# Reading a nanobody interface with a dodecin domain

The target is a dodecin domain-containing protein. The site is a stretch of beta strand together with the helix beside it, and the binder is a nanobody of 122 residues. Nothing here is measured: every structure and every effect is a prediction.

Target sequence: MSVAKVIEINASSSKSMEDAVQHGLKKAAESVKNIKSAWVNEIKAVTKDDGTITEWRVNMKVNFIVD

Starting nanobody: EVQLVESGGGVVQPGGSLRLSCAASGFTSDFDAMYWYRQAAGIERELIASIKSDGSTEYVDSVKGRFTISRDNSENTMYLQMNSLRAEDTGLYYCAAEEKDPDDDNQYVYYWGQGTLVTVSS

Computed backbone of the complex, before any changes:
């Protein structure tokens, strides 16, 4: 019986929002089989005092299938 | 199947104790750190305790001396022993587990459990 499951993750990147999302999904795929989609719930920019962005953090719910 | 599952929540009187567990299954690697977070109604998740892979622990001041975080020999199960519980400890308790990128200190992934409810009421 196939069951759709969701796991909530946070992931980060110093490079870009897109890289943070991709990094989180790539790491999750090492353990999580059959990833189908992810909701990107929150994107946070971490900054220095002058507003320079140093890190992107994302919160995601990753949808996958368990056979 | 990949998951973090919290258990041990419930209703307890002030001054009472509870022991929470967080079981990780389906992951292919060990975690660099594991955490307990607490979420009271209308507030963001708050970190309350951490344990690193080397066994070092940290606590926020509001729980220090009352709560003890630990991991078993397998390092796939984490516990939170909560003593001398107070009404302000009421909330949803989340387990989180961190994997860091070995090639980049500024990249990480946290996995979250679904939470276990703790209610401290008379």
């Amino acid at each position: 019986m196939s069951v759709a499951k969701v796991i909530e993750i946070n992931a980060s990147s110093s490079k870009s929002m897109e890289d943070a999302v991709q990094h989180g999904l790539k790491k999750a795929a090492e353990s999580v089989k059959n990833i189908k989609s992810a909701w990107v719930n929150e994107i946070k920019a971490v900054t220095k005092d002058d507003g320079t962005i140093t890190e992107w953090r994302v919160n995601m719910k990753v949808n996958f299938i368990v056979d | 199947e990949v998951q973090l599952v919290e258990s041990g929540g419930g209703v307890v009187q002030p001054g009472g104790s509870l022991r929470l567990s967080c079981a990780a299954s389906g992951f292919t690697s060990d975690f660099d750190a594991m955490y307990w977070y607490r979420q009271a109604a209308g507030i963001e998740r708050e970190l309350i305790a951490s344990i690193k892979s080397d066994g070092s622990t940290e606590y926020v001041d509001s729980v220090k001396g009352r709560f003890t975080i630990s991991r078993d020999n397998s390092e796939n199960t984490m516990y939170l022993q909560m003593n001398s519980l107070r009404a302000e400890d009421t909330g949803l308790y989340y387990c989180a587990a961190e994997e860091k990128d070995p090639d980049d200190d500024n990249q990480y992934v946290y996995y979250w459990g679904q939470g276990t409810l703790v209610t401290v009421s008379s």

Numbering is sequential along each chain and follows no antibody scheme. Residues belong to the nanobody unless marked as the target's. Each design is built on the best design so far and compared with it.

At the start, Tyr108 and Tyr110 of the CDR3 loop and framework Trp112 pair backbone to backbone with target Ser12, Asn10 and Glu8, respectively. The CDR1 loop meets the target helix at Ser31.

## The strand edge and the helix end

What follows from changing phenylalanine 27 to threonine, threonine 28 to asparagine and tyrosine 108 to leucine?

Prediction: The design ranks far lower, with no reliable placement on the target. Beforehand, Phe27 grazes target Ile7 and Ser31, Thr28 hydrogen-bonds to that serine, and Tyr108 rests on target Ser12 while hydrogen-bonding to target Arg57. Leucine has no hydroxyl to offer the arginine, though any of the three substitutions could contribute.

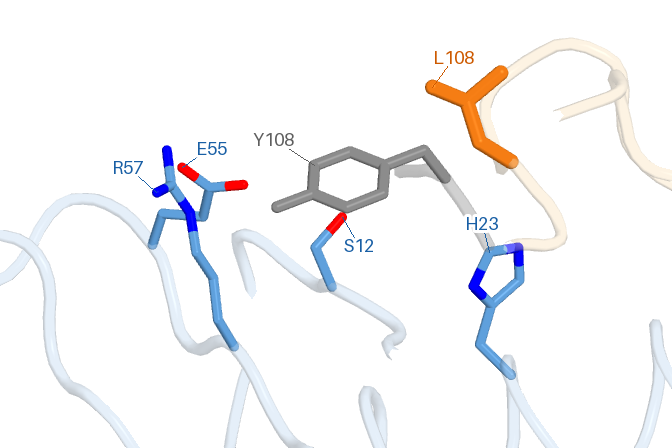
Tyrosine 108 to leucine is overlaid on the earlier pose near target Ser12 and Arg57, with the old side chain gray, the new one orange and target residues blue. Here and below, any dashes link polar atoms that lie close in one sampled model; the text counts only contacts that most of the models share.

How does the nanobody fare with tyrosine 108 to glutamine and tyrosine 111 to methionine?

Prediction: The predicted effect is strongly negative, and the binding mode becomes uncertain. Tyr111 ordinarily covers target Ile7, Ile9 and Ala28, a nonpolar patch between strand and helix. Two flexible side chains probably replace two rigid rings poorly.

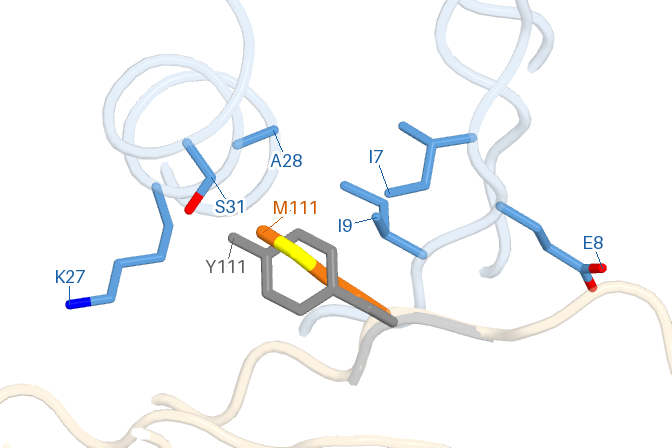
Tyrosine 111 to methionine appears beside target Ile7, Ile9 and Ala28.

What about tyrosine 108 to leucine, tyrosine 110 to asparagine and tyrosine 111 to glutamine together?

Prediction: This design underperforms badly in silico and yields no trustworthy complex. Tyr110 bonds to target Asn10 through its backbone, which asparagine could in principle also do. Losing the side-chain contacts at 108 and 111 is therefore the likelier explanation.

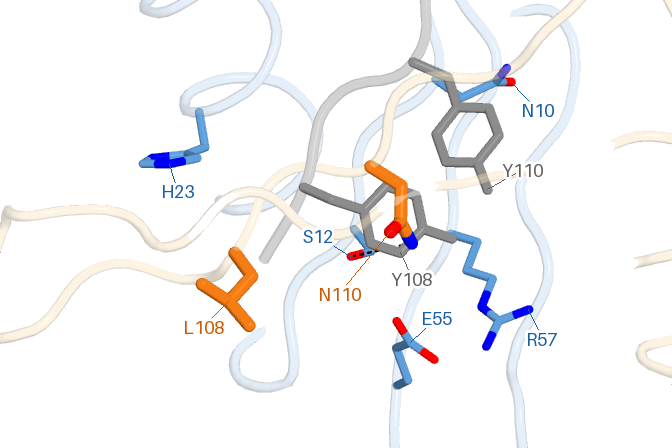
Tyrosine 108 to leucine and tyrosine 110 to asparagine are shown with target Asn10, Ser12 and Arg57.

What is the effect of threonine 28 to lysine, asparagine 106 to glycine and glutamine 107 to asparagine?

Prediction: Predicted affinity is higher, and all three substitutions carry forward. Lys28 loses threonine's side-chain hydrogen bond to target Ser31 but keeps the backbone one, and its packing extends to target Glu30. Its positive charge may suit that neighbor, although no salt bridge appears.

Gly106 gives up a backbone hydrogen bond to target Ser12. Position 107 leaves target Asp19 and His23 to lie against target Ser12 and Ser13. Flexible glycine may let the shorter asparagine follow the strand, but their contributions cannot be separated from that of Lys28.

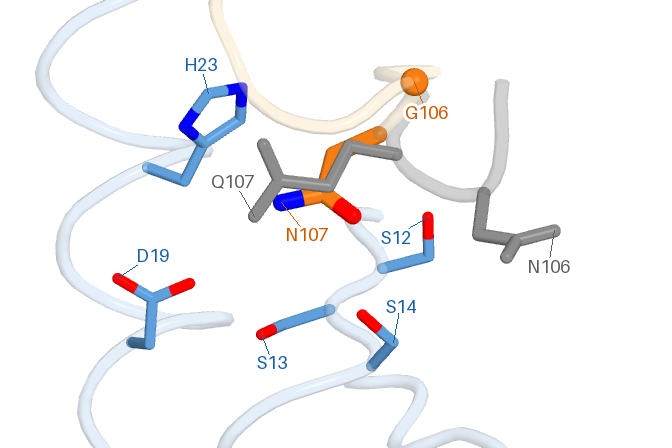
Glutamine 107 to asparagine and asparagine 106 to glycine are shown with target Ser12, Ser13, Asp19 and His23.

## CDR3 along the target strand

What happens on changing aspartate 104 to leucine and asparagine 107 to tyrosine?

Prediction: The pair is expected to hurt greatly, leaving no dependable pose. Asp104 only brushes target His23, so leucine may sit largely in water. A tyrosine ring may also be too bulky where Asn107 meets target Ser12 and Ser13.

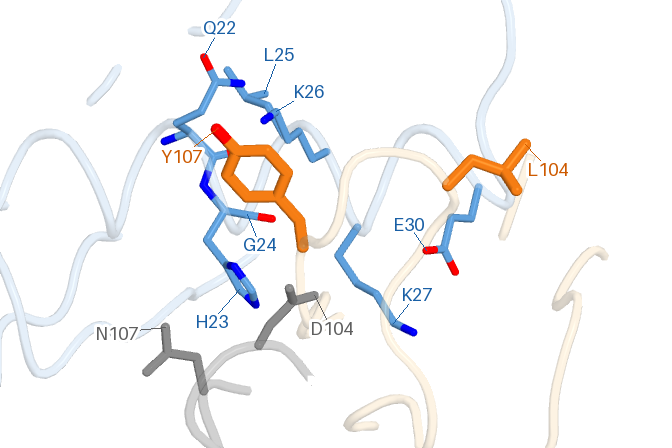
Asparagine 107 to tyrosine and aspartate 104 to leucine are overlaid on the earlier pose near target His23 and Lys27.

Where does a design with aspartate 105 to glutamine and tyrosine 108 to asparagine rank?

Prediction: It ranks lower. Asp105 has no lasting contact, and Gln105 merely grazes target Ser14. Asn108 loses the hydrogen bonds to target Ser12 and Arg57 and only skims the strand, which probably outweighs a new bond from Glu99 to target Ser31.

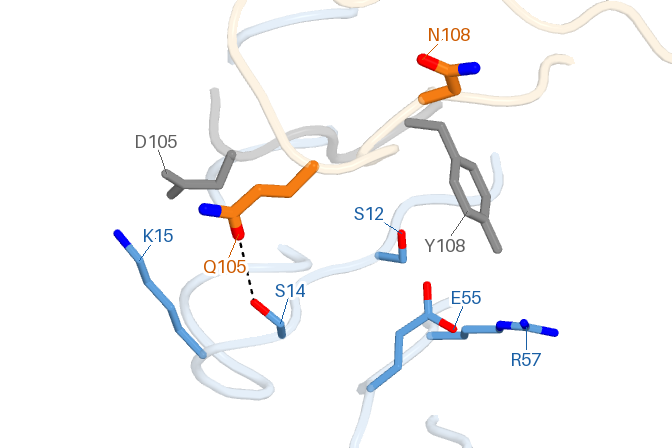
Tyrosine 108 to asparagine and aspartate 105 to glutamine appear with target Ser12, Ser14 and Arg57.

What comes of asparagine 107 to glutamine with tyrosine 111 to asparagine?

Prediction: Predicted affinity is much lower, and the nanobody cannot be placed reliably. Glutamine at 107 is compatible with the starting interface, so suspicion falls more on Asn111, which is small and polar for the patch around target Ile7 and Ile9.

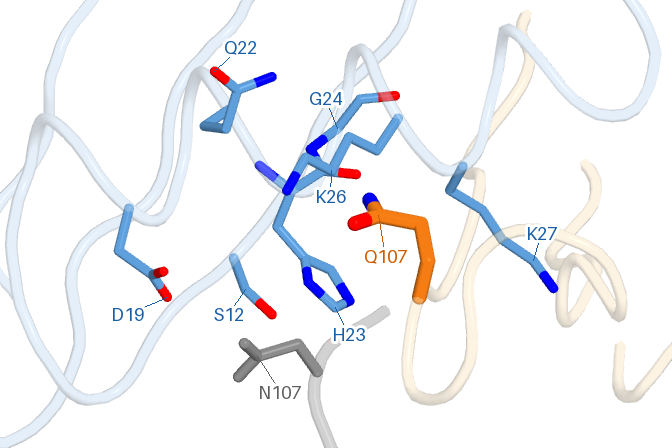
Asparagine 107 to glutamine is overlaid on the earlier pose near target Ser12, Asp19 and His23.

How do lysine 28 to asparagine and tyrosine 111 to methionine perform?

Prediction: They underperform by a wide margin in silico. Asn28 bonds to the backbone of target Glu30 but loses lysine's packing and its bond to target Ser31. Met111 still reaches target Ile7 and Ile9 but misses target Ala28. Meanwhile, Val109 slips from target Ile9 to Ala11, and Glu99 approaches the like-charged target Glu30. Nonpolar character alone may be insufficient at 111.

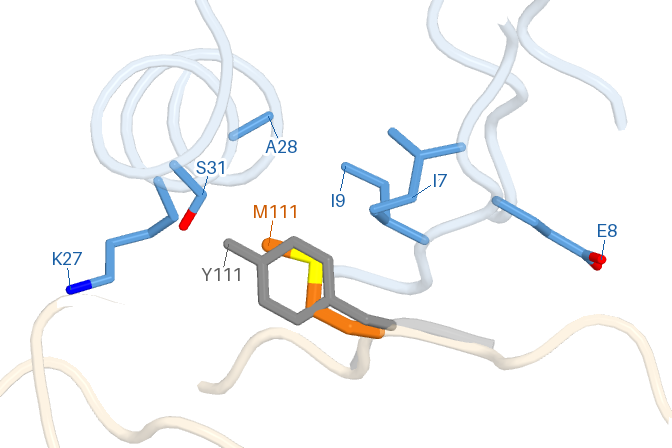
Tyrosine 111 to methionine is shown among target Ile7, Ile9, Lys27 and Ala28.

What results from lysine 28 to threonine, aspartate 105 to proline and asparagine 107 to tyrosine?

Prediction: The design ranks far lower, without a convincing complex. Thr28 restores a starting residue, so it seems unlikely to explain this alone. Proline may restrict the loop's shape, while tyrosine may crowd target Ser12 and Ser13.

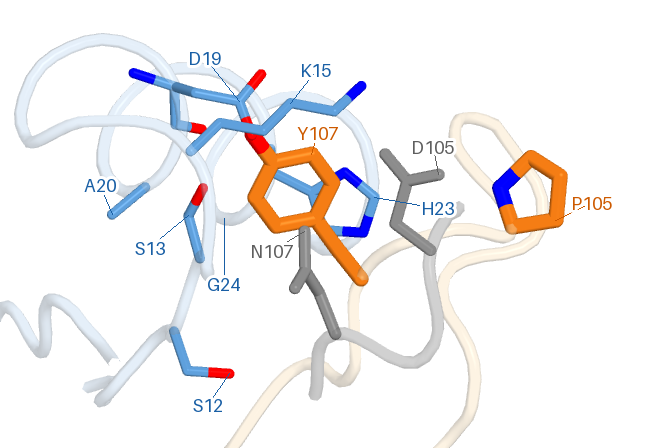
Asparagine 107 to tyrosine and aspartate 105 to proline are overlaid on the earlier pose near target Ser12, Ser13 and His23.

What do glycine 26 to alanine and asparagine 107 to methionine do?

Prediction: Their predicted effect is sharply negative, and the pose is unresolved. Gly26 lightly touches target Ser31 and may need backbone angles that alanine disfavors. Methionine puts a long nonpolar chain where a compact amide meets two target serines. Either could be responsible.

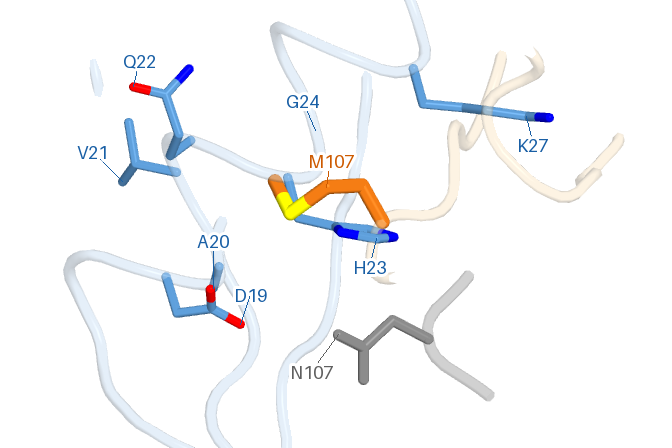
Asparagine 107 to methionine is overlaid on the earlier pose near target Asp19 and His23.

How does aspartate 105 to valine with tyrosine 108 to serine compare?

Prediction: Predicted affinity is lower. Val105, like aspartate, makes no persistent contact. Ser108 keeps the backbone pairing with target Ser12 and adds a side-chain bond to it, but loses the ring's packing and the bond to target Arg57. Asp104 gains a salt bridge to target Lys15 while nearing the negative target Asp19. Backbone pairing thus seems to be only part of what Tyr108 supplies.

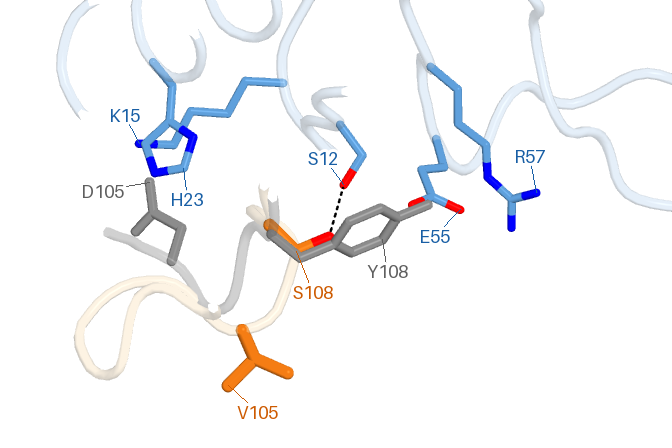
Tyrosine 108 to serine and aspartate 105 to valine appear with target Ser12, Lys15 and Arg57.

## The helix face and the adjoining strand

What follows from glutamate 99 to glutamine and asparagine 107 to glutamine?

Prediction: These substitutions are expected to hurt severely, and no clear binding mode remains. Glu99 lies against target Lys27, so neutralizing it may remove a useful attraction. The longer amide at 107 may also fit the loop less well now that Gly106 precedes it.

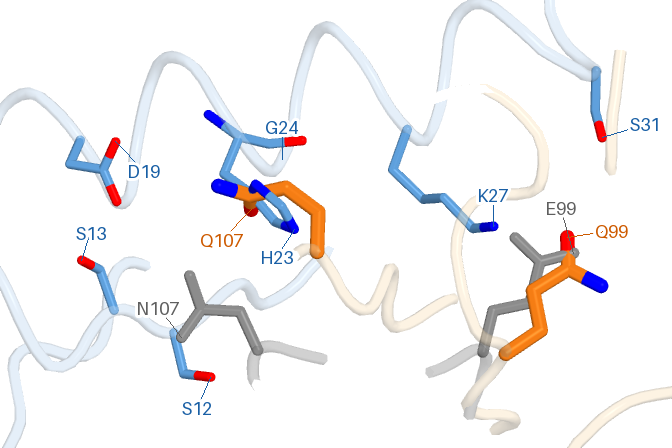
Asparagine 107 to glutamine and glutamate 99 to glutamine are overlaid on the earlier pose near target Ser12, Ser13 and Lys27.

What about aspartate 105 to proline, asparagine 107 to serine and tyrosine 110 to leucine?

Prediction: This design ranks much lower, with its placement in doubt. Serine offers target Ser12 and Ser13 less surface than asparagine does. Proline may distort the approach to the strand, and leucine may support the pairing with target Asn10 less well, but none of these effects is isolated.

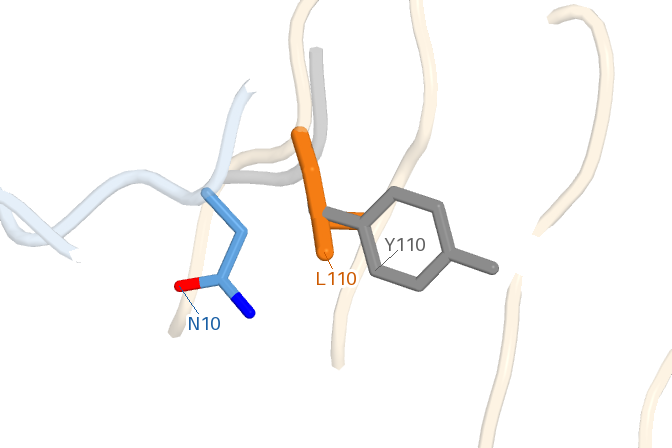
Tyrosine 110 to leucine is overlaid on the earlier pose beside target Asn10.

How does the nanobody respond to glycine 26 to leucine, phenylalanine 27 to tyrosine and aspartate 101 to arginine?

Prediction: Predicted affinity is far lower, and no credible pose emerges. Gly26 and Phe27 make only glancing contacts around target Ser31, and Asp101 has no stable partner. The contacts do not explain the result, though altered loop shape or charge might.

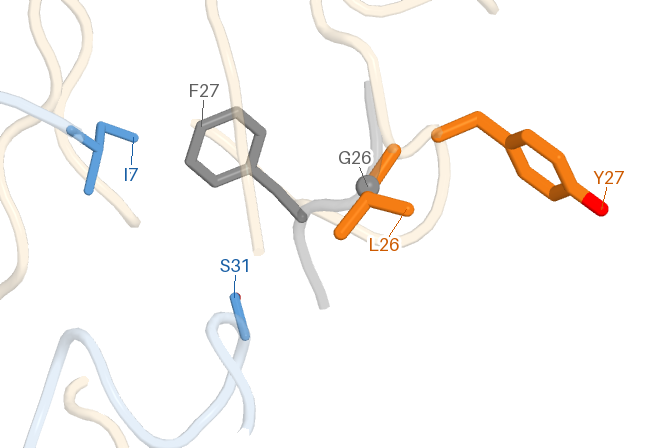
Phenylalanine 27 to tyrosine and glycine 26 to leucine are overlaid on the earlier pose near target Ile7 and Ser31.

What happens with glutamate 58 to aspartate, in CDR2, and aspartate 104 to glutamine?

Prediction: The predicted effect is positive, and this becomes the best design so far. Neither new residue holds a target contact, and position 104 loses its faint touch on target His23. However, Asp101 now packs against that histidine and hydrogen-bonds to it. The benefit may come indirectly from a shift in CDR3, with neither substitution separately credited.

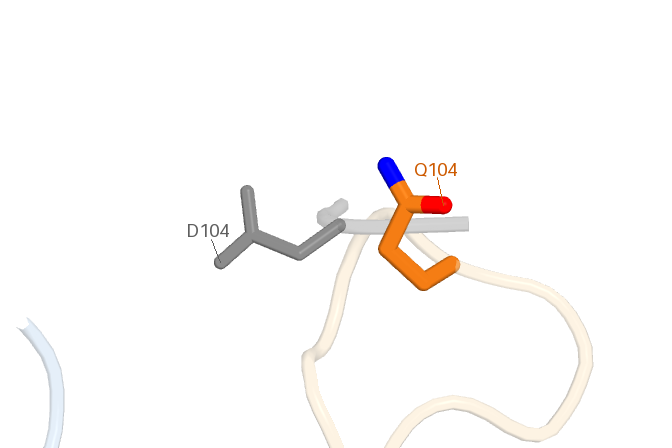
Aspartate 104 to glutamine is shown with the old binder overlaid on the new pose and no target residue close enough to draw.

Where do asparagine 107 to aspartate and tyrosine 111 to arginine leave the design?

Prediction: It underperforms heavily in silico and lacks a reliable pose. Asn107 by now also hydrogen-bonds to the backbone of target Ser14, and aspartate lacks its amide donor. Arginine brings a charge to target Ile7, Ile9 and Ala28, where burying it is probably costly.

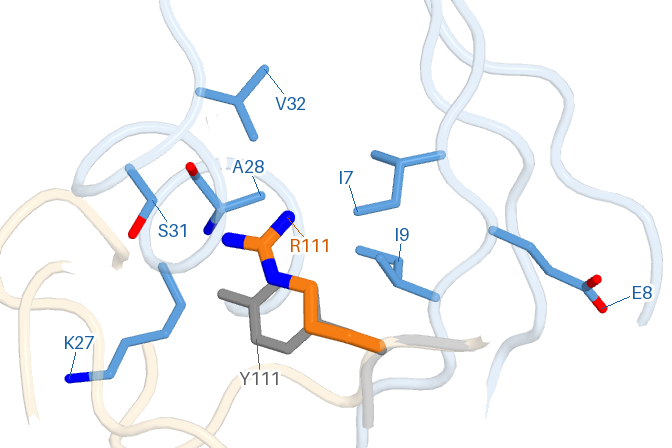
Tyrosine 111 to arginine is overlaid on the earlier pose beside target Ile7, Ile9 and Ala28.

What is the effect of glycine 26 to tyrosine, glycine 106 to alanine and tyrosine 110 to aspartate?

Prediction: The combination is expected to hurt a great deal, and the complex is poorly defined. Tyr110 now packs against target Asn10 as well as pairing with it, and aspartate both removes the ring and favors strands less. The glycines make little or no contact, so any cost there may be conformational.

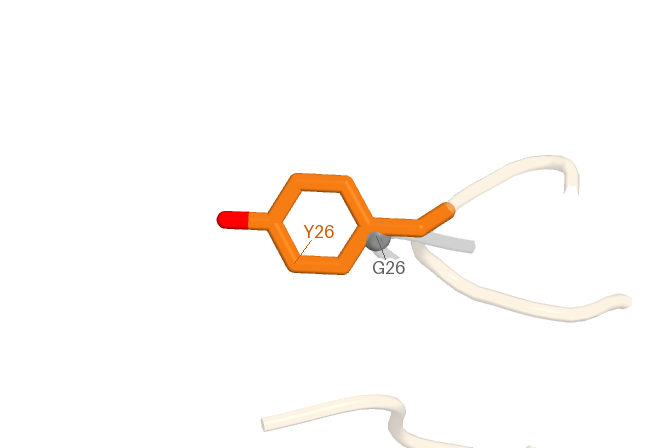
Glycine 26 to tyrosine is overlaid on the earlier pose, with no target residue near enough to show.

What comes of lysine 100 to phenylalanine, aspartate 101 to asparagine and tyrosine 111 to glycine?

Prediction: The design ranks far lower, with no dependable placement. Lys100 only skims target Lys27, while neutralizing Asp101 may alter its bond to target His23. Glycine leaves no side chain to cover the target's nonpolar patch, plausibly the largest loss.

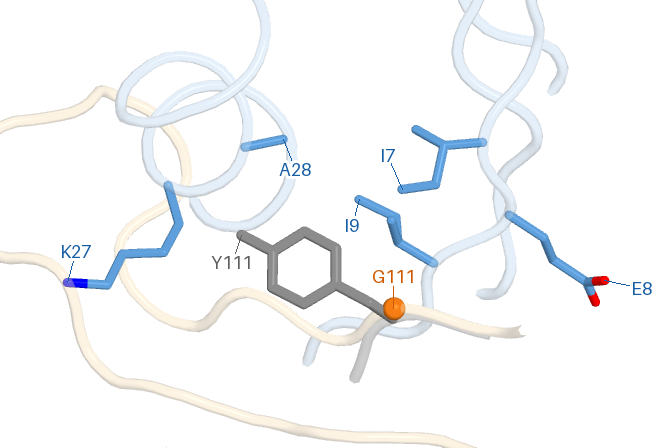
Tyrosine 111 to glycine is overlaid on the earlier pose near target Ile7, Ile9 and Ala28.

## The whole interface

The best design overall carries threonine 28 to lysine, glutamate 58 to aspartate, aspartate 104 to glutamine, asparagine 106 to glycine and glutamine 107 to asparagine. It ranks far higher than the start, and its interface is predicted with confidence.

Final nanobody: EVQLVESGGGVVQPGGSLRLSCAASGFKSDFDAMYWYRQAAGIERELIASIKSDGSTDYVDSVKGRFTISRDNSENTMYLQMNSLRAEDTGLYYCAAEEKDPDQDGNYVYYWGQGTLVTVSS

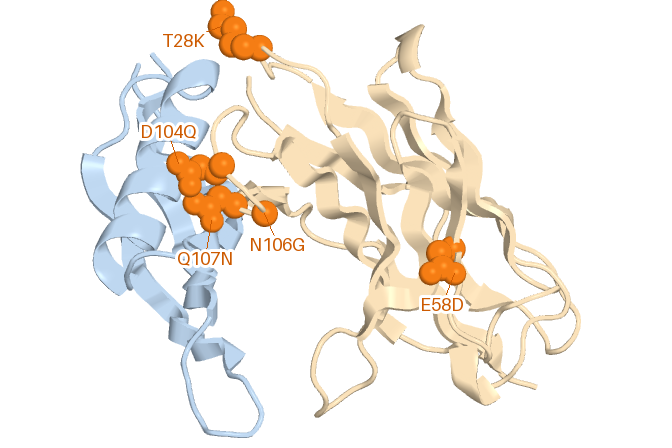
The final complex shows the target in pale blue and the binder in pale orange, with side chains that differ from the start as orange spheres.

The predictions favor a binder that pairs with the target strand through Tyr108, Tyr110 and Trp112. Tyrosine suits position 108, reaching target Arg57, and position 111, covering target Ile7, Ile9 and Ala28 next to Val109. Salt bridges from Glu1 to target Lys5 and from Arg45 to target Glu8 complete this core, although these positions, like 109 and 112, are never varied.

Around the core, the favored combination has Lys28 against target Glu30 and Ser31, acidic residues at 99 and 101 facing target Lys27 and His23, and a compact Asn107 following Gly106.

Because substitutions always come in groups, advice on single positions is an inference. On that footing, the predictions argue against replacing the tyrosines at 108, 110 and 111, placing bulky residues at 107, introducing proline at 105 or adding a side chain at 26.